# Reading an antibody interface on a GIY-YIG nuclease family protein

An exposed lysine on a helix is the landmark of this site: the starting antibody meets it from both chains, with a glutamate from the heavy chain and a histidine from the light. The target is a GIY-YIG nuclease family protein from Candidatus Dojkabacteria bacterium. The structures and the binding effects below are all computed; plausible as they may be, they are predictions, not measurements.

Target: MKQKFFYCYILYSSKLNQSYVGYTSNLKQRLVDHHNNPTRTTARADDWKLVWYASFRSKELAEKFEKYLKTGNGRVFMRKRLIGNLVEVNDNKE

Starting antibody, heavy and light variable domains: VH: QVQLQQSGSELVRPGASVKLSCKASGYTFKNYFMHWVKQRPGQGLEWIGTIYSYSGIAYYDEKFKNKATLTVDTSSSTAFMQLSSLTSEDSAVYFCTREDYDKETETSTFYWGQGTLVTVSA VL: QAVVTQESALTTSPGETVTLTCRSSTGAVSTGGEFNWVQEKPDHFFTGLIGDTDNRTPGVPARFSGSLIGHKAALTITGAQTEDESVYFCALHTVVSQVFGGGTKLTVL

Computed backbone of the complex, before any changes:
């Protein structure tokens, strides 16, 4: 049996200027699903691009990291450390 | 079985651009990833980038993101790579490799084109 | 950034079993990918042999098999033939990207 990995990932839509954080045990399949048969959120645009992911050997750690990235502190960390250049343009509107 | 036919050899001048094509035929999955790979003489293989046919979303190795532009035309089952601002460093054989992902088995099968020689010469 | 390492050269004889190996420098947290094997015959003729570490491509002879041995990917040729003399590349393939090894030149004497 092949070694199993678990993934936390970030999609980004330039059209929406928005990120989407997800978790999966099969990242290739999940990316195909987002493109072919999107969720309610990812159906809002056709330009969602995989911009970051990490693989974990522990399902629990991957799920915890996904949950963390969805918190206020996690979103700040994501913007500064994981995808910073993709979202900086929109944060200081006058 | 999928067969990939790449466009013919190119002889181009420095500073020019070239657009290479890769056409698939035979029974294949409707949607696919097309990868592009560079091989220079005496060197190994370098991954350039990947495009997903359904969305047209392309991913590039950092080294090539200002060099290569990937596109697809799904109606003709043809993928394209444009190389811009050519230099002698771009002289190489370029391959397309098609990845058909089978959702049911969660596995991929990879098919290789015959390669296109690009020669950049003053 | 991952580095994929292969033996530079191996020699075998017709009828022998030979195993080529492929190792990634990065750990499971940073990769989580699969290994592909591709054969290069003279004049840049590439044939995919194995996808997803052990998935033999349709039409590839059964003497070719892929596996994991420890943390390394392995390509095994059971009963090597003279036409198997080639360069074999492995690639670490993640979701969309690939990192190729330097290739192993297999000589069959």
């Amino acid at each position: 049996m092949k070694q199993k990995f678990f993934y936390c990932y970030i999609l980004y839509s330039s059209k929406l200027n928005q990120s989407y954080v997800g978790y999966t045990s099969n990242l290739k399949q999940r990316l195909v699903d987002h493109h072919n048969n999107p969720t309610r959120t990812t159906a809002r645009a056709d330009d969602w691009k995989l911009v970051w992911y990490a693989s974990f050997r522990s399902k629990e750690l991957a799920e915890k990291f996904e949950k963390y990235l969805k918190t206020g502190n996690g979103r700040v960390f994501m913007r500064k450390r994981l995808i910073g250049n993709l979202v900086e343009v929109n944060d200081n509107k006058e | 079985q999928v067969q990939l036919q790449q466009s013919g050899s190119e002889l181009v001048r420095p500073g020019a651009s070239v657009k290479l094509s890769c056409k698939a035929s035979g029974y294949t999955f409707k949607n696919y990833f097309m990868h592009w790979v560079k091989q220079r003489p005496g060197q190994g293989l370098e991954w350039i980038g990947t495009i997903y046919s359904y969305s047209g979303i392309a991913y590039y190795d950092e080294k090539f993101k200002n060099k290569a532009t990937l596109t697809v035309d799904t109606s003709s089952s043809t993928a394209f790579m444009q190389l811009s601002s050519l230099t002698s460093e771009d002289s190489a054989v370029y391959f397309c490799t098609r990845e058909d992902y089978d959702k049911e088995t969660e596995t991929s099968t990879f098919y290789w084109g015959q390669g296109t020689l690009v020669t950049v010469s003053a | 950034q991952a580095v994929v390492t292969q033996e530079s050269a191996l020699t075998t004889s017709p009828g022998e079993t030979v195993t080529l190996t492929c190792r990634s420098s990065t750990g499971a947290v940073s990769t989580g990918g699969e290994f592909n094997w591709v054969q290069e015959k003279p004049d840049h003729f590439f044939t995919g042999l194995i996808g997803d570490t052990d998935n033999r491509t349709p039409g590839v002879p059964a003497r070719f098999s892929g596996s994991l041995i420890g943390h390394k990917a392995a390509l095994t040729i059971t009963g090597a033939q003279t036409e198997d003399e080639s360069v074999y590349f492995c690639a670490l393939h993640t979701v969309v990207s690939q990192v190729f090894g330097g290739g192993t030149k297999l000589t069959v004497l």

The lysine is Lys28. Numbering runs sequentially along each chain as shown, not by an antibody scheme. Binder residues are always called heavy or light; all others belong to the target.

## 1. Glycine in place of light Ser30

How does binding shift, if at all, with glycine in place of light Ser30? This CDR-L1 serine only grazes Ser55.

It isn't predicted to shift noticeably, so the starting design stays the best so far. Light Gly30 makes equally slight contact with Phe5, Ser55 and Arg57. A side chain that did so little probably had little to lose.

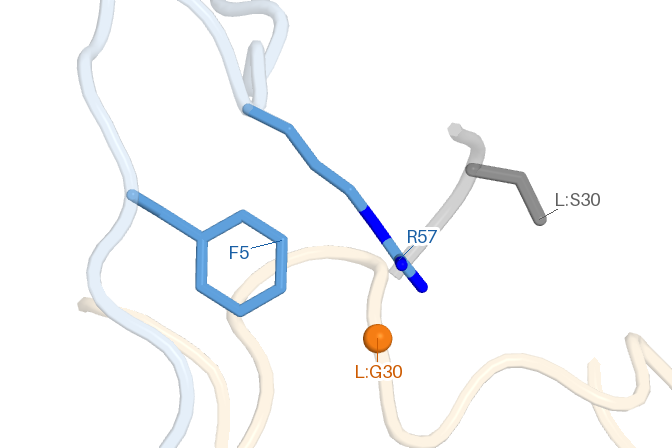
Glycine in place of light Ser30, near Phe5 and Arg57, with the old side chain gray, the new residue orange and the target blue. Dashes in these pictures mark polar contacts in a single prediction; the text goes by what most predictions agree on, which may be fewer bonds.

## 2. Tryptophan in place of heavy Phe33

Does tryptophan in place of heavy Phe33 impair binding? The CDR-H1 phenylalanine packs against Lys28 and Val32.

No, it is predicted to improve binding, and this becomes the best design so far. Yet heavy Trp33 touches Lys28 and Val32 only lightly in this model, while the backbone of light Thr31 gains a hydrogen bond to Ser55. These contacts don't clearly explain the gain.

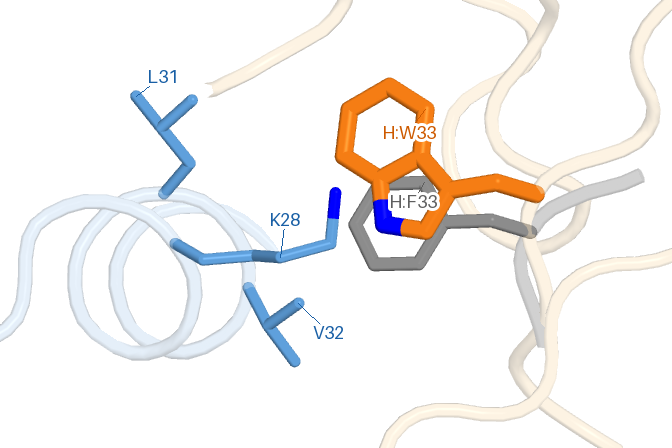
Tryptophan in place of heavy Phe33, with Lys28, Leu31 and Val32.

## 3. Arginine in place of heavy Tyr59, aspartate in place of heavy Ser108, isoleucine in place of light Val95

Do these three mutations together weaken binding? Heavy Tyr59, in CDR-H2, packs on Lys49 and Leu50, and its side chain hydrogen-bonds to the backbone of Leu50. Heavy Ser108, in CDR-H3, brushes Lys28. Light Val95, in CDR-L3, packs on Leu27, Leu50 and Tyr53, while its backbone hydrogen-bonds to Lys28.

Yes, by a large predicted margin, and the design is dropped. The model settles on no reliable pose, so there are no new contacts to read. Arginine would bring positive charge near Lys49, a plausible problem, but the three mutations can't be separated.

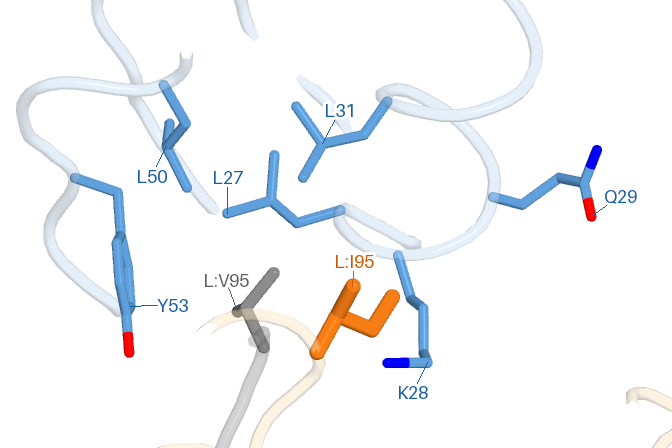
Isoleucine in place of light Val95, among Leu27, Lys28, Gln29, Leu31, Leu50 and Tyr53.

## 4. Glutamate in place of heavy Tyr101

Does the design lose or gain affinity with glutamate in place of heavy Tyr101? This CDR-H3 tyrosine hydrogen-bonds to Asn26 and packs on Lys28.

It is predicted to lose a great deal, and the best design so far stands. Heavy Glu101 merely grazes Gln29, and two light-chain contacts with Lys2 vanish as well: the backbone hydrogen bond from light Asp52 and the salt bridge from light Asp54. The likely cause is the lost packing on Lys28, which glutamate's charge does not replace here.

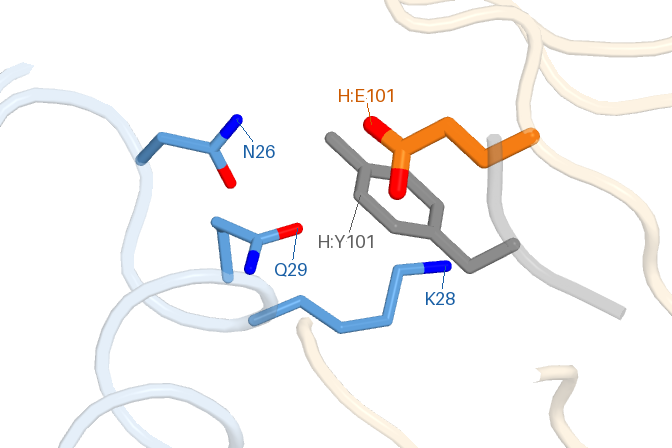
Glutamate in place of heavy Tyr101, beside Asn26, Lys28 and Gln29.

## 5. Phenylalanine in place of heavy Tyr54, alanine in place of heavy Tyr59

How does binding shift with this CDR-H2 pair? Heavy Tyr54 packs on His35 and Asn36; heavy Tyr59 holds Lys49 and Leu50 as before.

It shifts downward, the model predicts, and the pair is not kept. Heavy Phe54 still packs on His35, but heavy Ala59 scarcely reaches Leu50. The antibody settles differently: heavy Trp33 and heavy Ile57 now pack on Leu31, and heavy Ile57 leaves Asp47 and Lys49. Alanine's small size may be to blame, though the pair leaves that unproven.

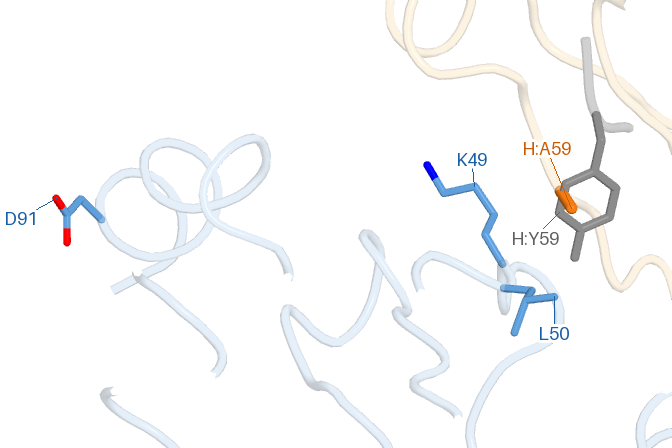
Alanine in place of heavy Tyr59, near Lys49, Leu50 and Asp91.

## 6. Threonine in place of heavy Ile57, tyrosine in place of light Glu34

Do these mutations impair binding? Heavy Ile57, in CDR-H2, packs on His35, Asp47 and Lys49. Light Glu34, in CDR-L1, packs on Lys2 and forms a salt bridge with it.

Yes, binding is predicted to be impaired, and the previous best remains. Heavy Thr57 keeps only His35. Light Tyr34 packs on Lys2 and Phe5 and hydrogen-bonds to the backbone of Gln3, but light Asp52 and light Asp54 lose their hold on Lys2. Threonine's smaller greasy surface may contribute; the pair cannot say how much.

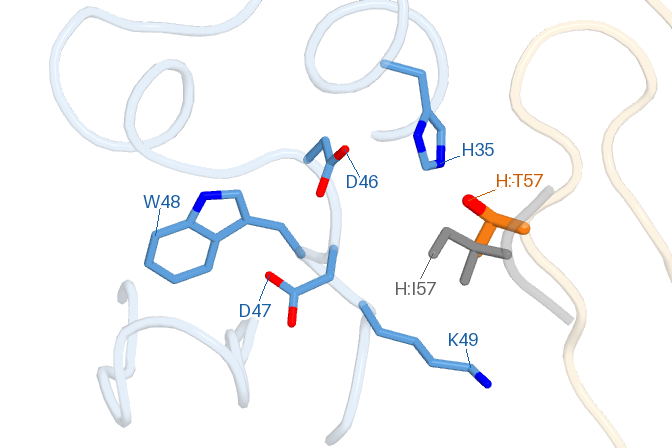
Threonine in place of heavy Ile57, with His35, Asp46, Asp47, Trp48 and Lys49.

## 7. Threonine in place of heavy Ile57, glycine in place of heavy Tyr59

Does this pair weaken binding? Heavy Ile57 and heavy Tyr59 together cover His35, Asp47, Lys49 and Leu50.

Yes, severely, according to the prediction, and the design goes no further. No trustworthy pose emerges. Glycine has no side chain to pack or hydrogen-bond with, a probable factor, but threonine changed at the same time.

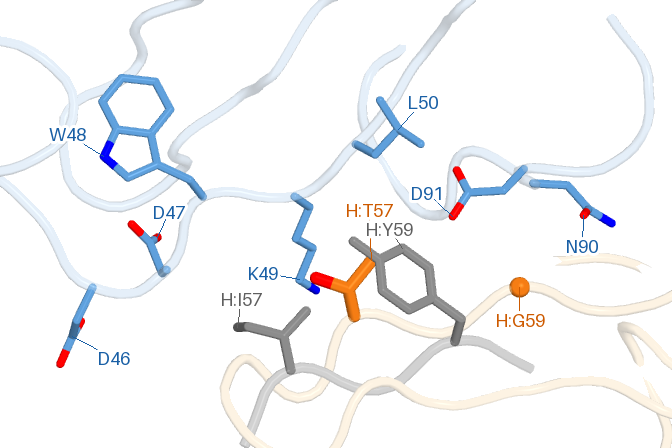
Threonine in place of heavy Ile57 and glycine in place of heavy Tyr59, near Asp46, Asp47, Trp48, Lys49, Leu50, Asn90 and Asp91.

## 8. Phenylalanine in place of heavy Tyr59

Does phenylalanine at this position lose or gain affinity? The mutation keeps the aromatic ring of heavy Tyr59 and removes only its hydroxyl.

It loses affinity, and the predicted loss is large, so tyrosine stays. Heavy Phe59 packs on Leu31 and Leu50, while heavy Ile57 drops Asp47 and Lys49 and the backbone of heavy Ala58 loses its hydrogen bond to Lys49. Phenylalanine cannot make the side-chain hydrogen bond to Leu50's backbone, which probably matters.

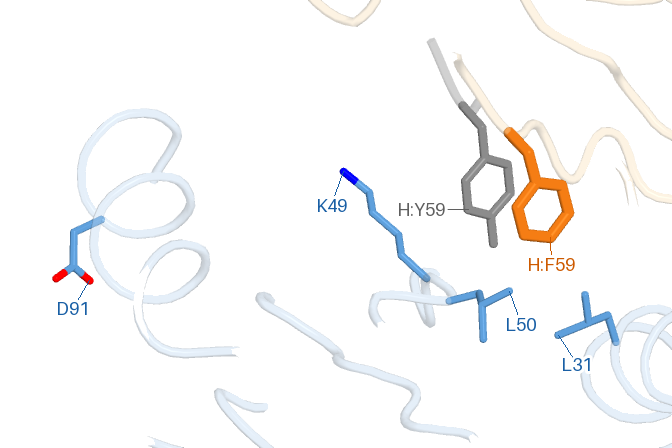
Phenylalanine in place of heavy Tyr59, with Leu31, Lys49, Leu50 and Asp91.

## 9. Phenylalanine in place of heavy Tyr52, isoleucine in place of heavy Tyr54

How does binding shift when both CDR-H2 tyrosines change? Heavy Tyr52 packs on Val32 and His35, heavy Tyr54 on His35 and Asn36.

It hardly shifts in the prediction, and the best design so far is unchanged. Heavy Phe52 keeps Val32, heavy Ile54 just brushes Asn36, and heavy Trp33 now packs on Lys28. That new packing may offset what is lost.

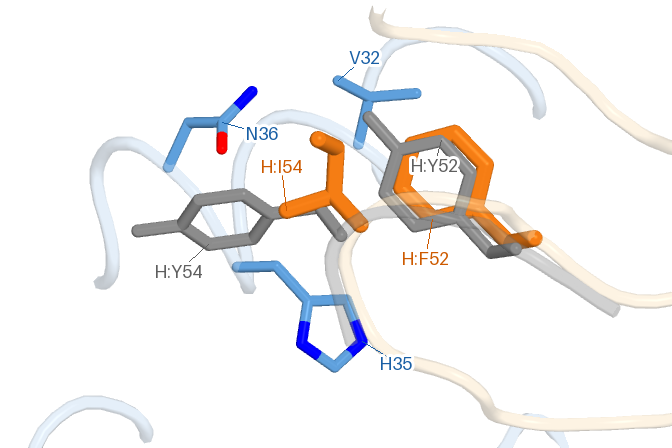
Phenylalanine in place of heavy Tyr52 and isoleucine in place of heavy Tyr54, with Val32, His35 and Asn36.

## 10. Isoleucine in place of light Gly32, tryptophan in place of light Val95

Do these light-chain mutations impair binding? Light Gly32, in CDR-L1, lightly touches Phe5 and Tyr7. Light Val95 packs on Leu27, Leu50 and Tyr53, with its backbone hydrogen bond to Lys28.

Yes, the model expects binding to be badly impaired, and neither mutation is carried forward. It finds no dependable pose. Both new side chains are much bulkier, so crowding is a fair guess, but not one that can be pinned on either.

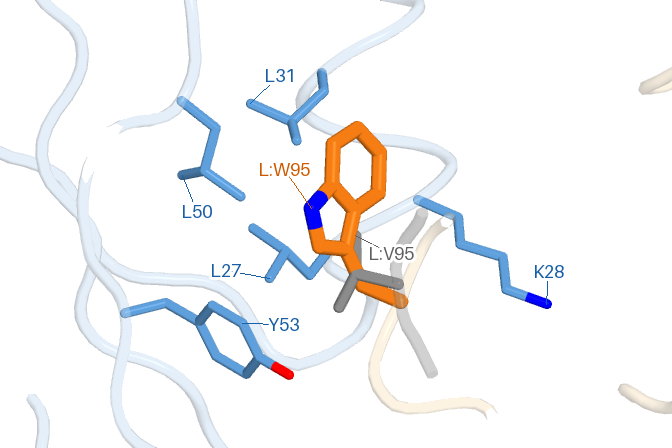
Tryptophan in place of light Val95, among Leu27, Lys28, Leu31, Leu50 and Tyr53.

## 11. Glutamate in place of light His93, phenylalanine in place of light Thr94

Does this CDR-L3 pair weaken binding? Light His93 lightly touches Lys28, and light Thr94 does the same to Tyr53.

No, it is predicted to strengthen it, and the pair joins heavy Trp33 in the best design so far. Light Glu93 forms a salt bridge with Lys28; light Phe94 still only skims Tyr53. Opposite charges make glutamate the likelier contributor, though the two were not tested apart.

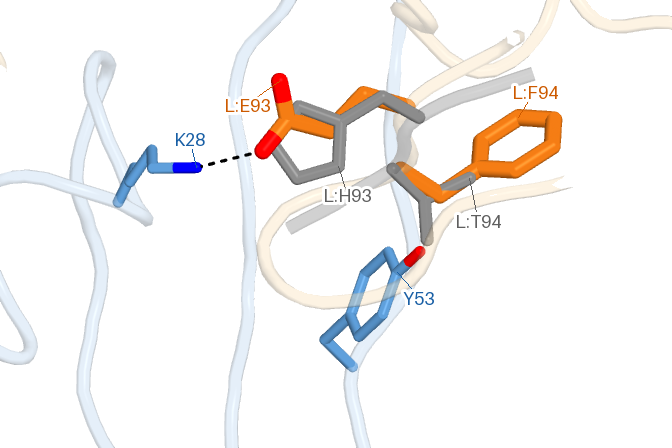
Glutamate in place of light His93 and phenylalanine in place of light Thr94, beside Lys28 and Tyr53.

## 12. Phenylalanine in place of heavy Tyr59, on the new background

Does the same mutation lose or gain affinity now? Heavy Tyr59 still packs on Lys49 and Leu50 and hydrogen-bonds to Leu50's backbone.

It loses affinity, again by a wide predicted margin, and tyrosine is retained. This time no reliable pose appears at all. The missing hydroxyl remains the simplest explanation.

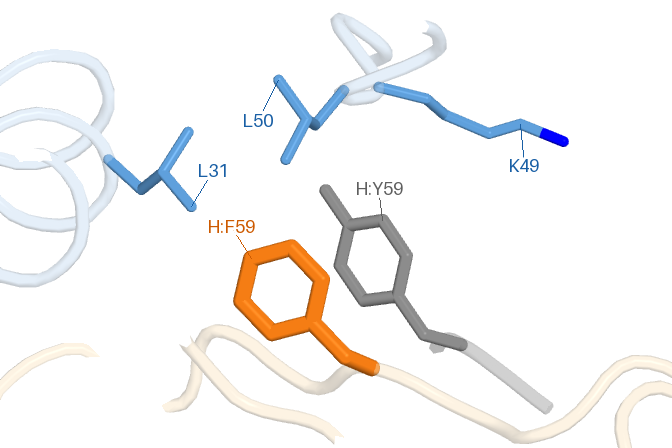
Phenylalanine in place of heavy Tyr59 on the updated design, with Leu31, Lys49 and Leu50.

## 13. Arginine in place of light Glu34

How does binding shift when arginine replaces light Glu34, reversing the charge that pairs with Lys2?

Hardly at all, by prediction, so the best design so far is kept as it was. Light Arg34 finds no lasting contact, and light Glu93 loses its salt bridge with Lys28. Light Asp52, however, gains one with Lys2, which may compensate.

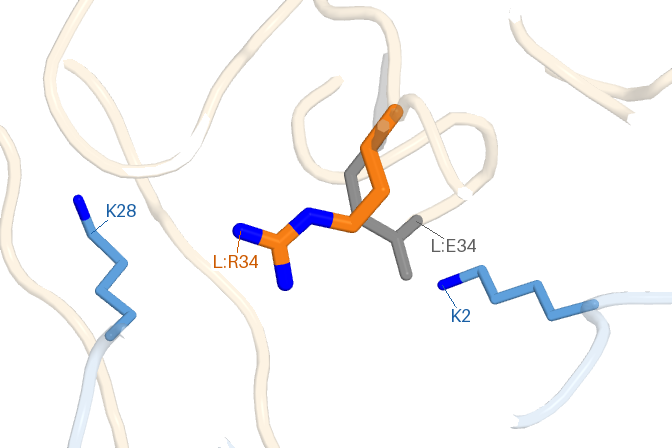
Arginine in place of light Glu34, with Lys2 and Lys28.

## 14. Leucine in place of heavy Tyr101, aspartate in place of light Gly32

Do these mutations impair binding? Heavy Tyr101 hydrogen-bonds to Asn26 and packs on Gln29; light Gly32 grazes Phe5 and Tyr7.

No; binding is predicted to be left about intact, and the pair is not adopted. Heavy Leu101 packs on Lys28. Light Asp32 packs on Phe5, Tyr7 and Ser55 and hydrogen-bonds to Tyr7, while the backbone hydrogen bond from light Val95 to Lys28 disappears. Gains and losses seem to balance.

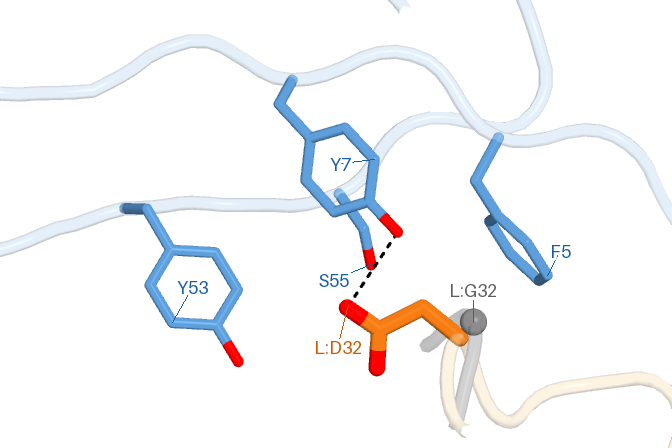
Aspartate in place of light Gly32, with Phe5, Tyr7, Tyr53 and Ser55.

## 15. Leucine in place of heavy Phe29, arginine in place of light Glu34, glutamine in place of light Asp52

Does this trio weaken binding? Heavy Phe29, in CDR-H1, has no steady contact with the target. Light Glu34 forms a salt bridge with Lys2, and light Asp52, in CDR-L2, offers it a backbone hydrogen bond.

No, the prediction is that it strengthens it, and all three mutations enter the best design so far. The contacts don't show why: heavy Leu29 and light Arg34 touch nothing steadily, and light Gln52 only brushes Lys2. Arginine alone made no real difference on this background, so the gain seems to need at least one of its partners.

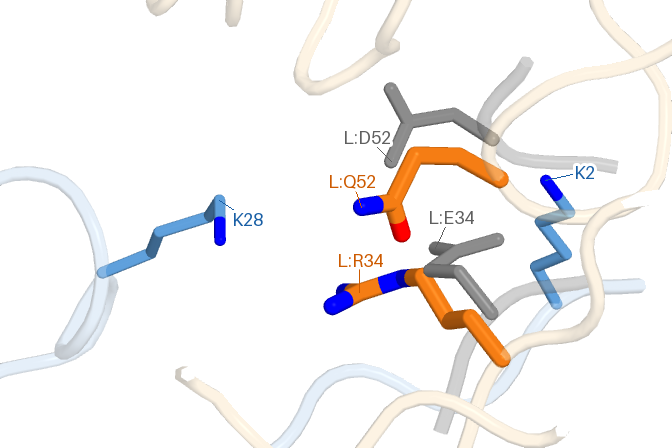
Arginine in place of light Glu34 and glutamine in place of light Asp52, with Lys2 and Lys28.

## 16. Alanine in place of heavy Tyr59, glutamine in place of light Asp54

Does this pair lose or gain affinity? Heavy Tyr59 holds Lys49 and Leu50; light Asp54, in CDR-L2, forms a salt bridge with Lys2.

It loses affinity, with a large predicted drop, and is rejected. Heavy Ala59 barely meets Leu50, light Gln54 has no steady contact, and the pose moves, costing heavy Tyr52 its hydrogen bond to Asn36. Glutamine has no charge to pair with Lys2, but the blame can't be divided.

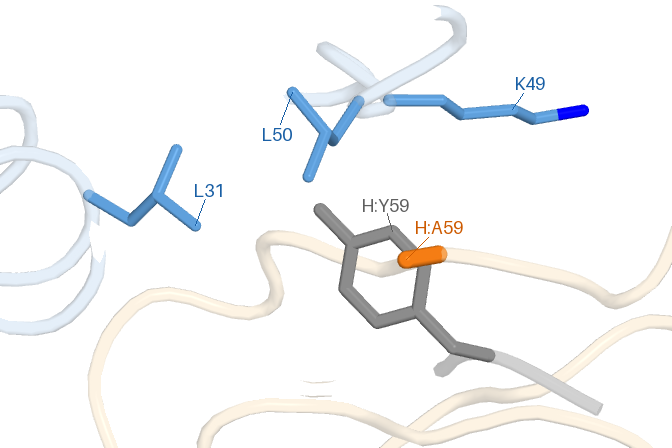
Alanine in place of heavy Tyr59, with Leu31, Lys49 and Leu50.

## The final design

The overall best is the design from the fifteenth trial. It carries heavy Leu29 and Trp33, and light Arg34, Gln52, Glu93 and Phe94. It is predicted to bind far better than the starting antibody, with a confident modelled interface.

Final antibody, heavy and light variable domains: VH: QVQLQQSGSELVRPGASVKLSCKASGYTLKNYWMHWVKQRPGQGLEWIGTIYSYSGIAYYDEKFKNKATLTVDTSSSTAFMQLSSLTSEDSAVYFCTREDYDKETETSTFYWGQGTLVTVSA VL: QAVVTQESALTTSPGETVTLTCRSSTGAVSTGGRFNWVQEKPDHFFTGLIGQTDNRTPGVPARFSGSLIGHKAALTITGAQTEDESVYFCALEFVVSQVFGGGTKLTVL

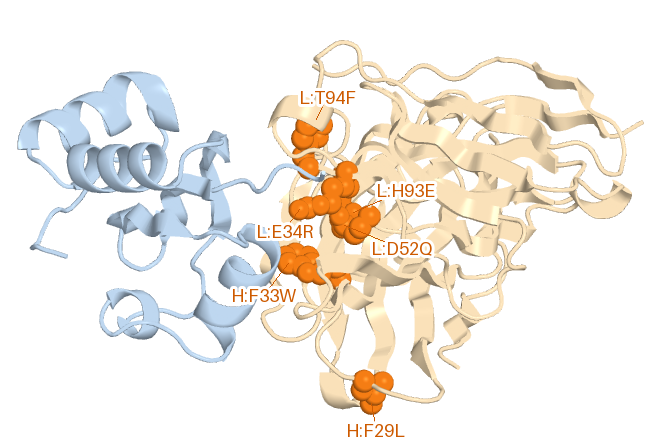
The whole final complex, with the target pale blue, the binder pale orange and the changed side chains as orange spheres.

## What this target wants from a binder

The predictions favor a tyrosine at heavy 59 above all. Every replacement tried there fell, and phenylalanine, tested alone on two backgrounds, shows that an aromatic ring without the hydroxyl is not enough.

Around Lys28, they favor tryptophan at heavy 33 and, less certainly because it came with light Phe94, glutamate at light 93. Negative charge is no universal answer, though: at heavy 101 glutamate fails, while tyrosine works and leucine is tolerated alongside light Asp32. That position seems to want a side chain that packs.

Heavy Ile57 and light Val95 are best left alone, provisionally, since their replacements failed only in company. Light Asp54 is likewise untested by itself. Heavy 52 and 54 look more forgiving, as does light 34, where arginine is accepted.

The things to avoid are trimming heavy Tyr59, putting charge at heavy 101, and, more tentatively, adding bulk at light 32 and 95 together.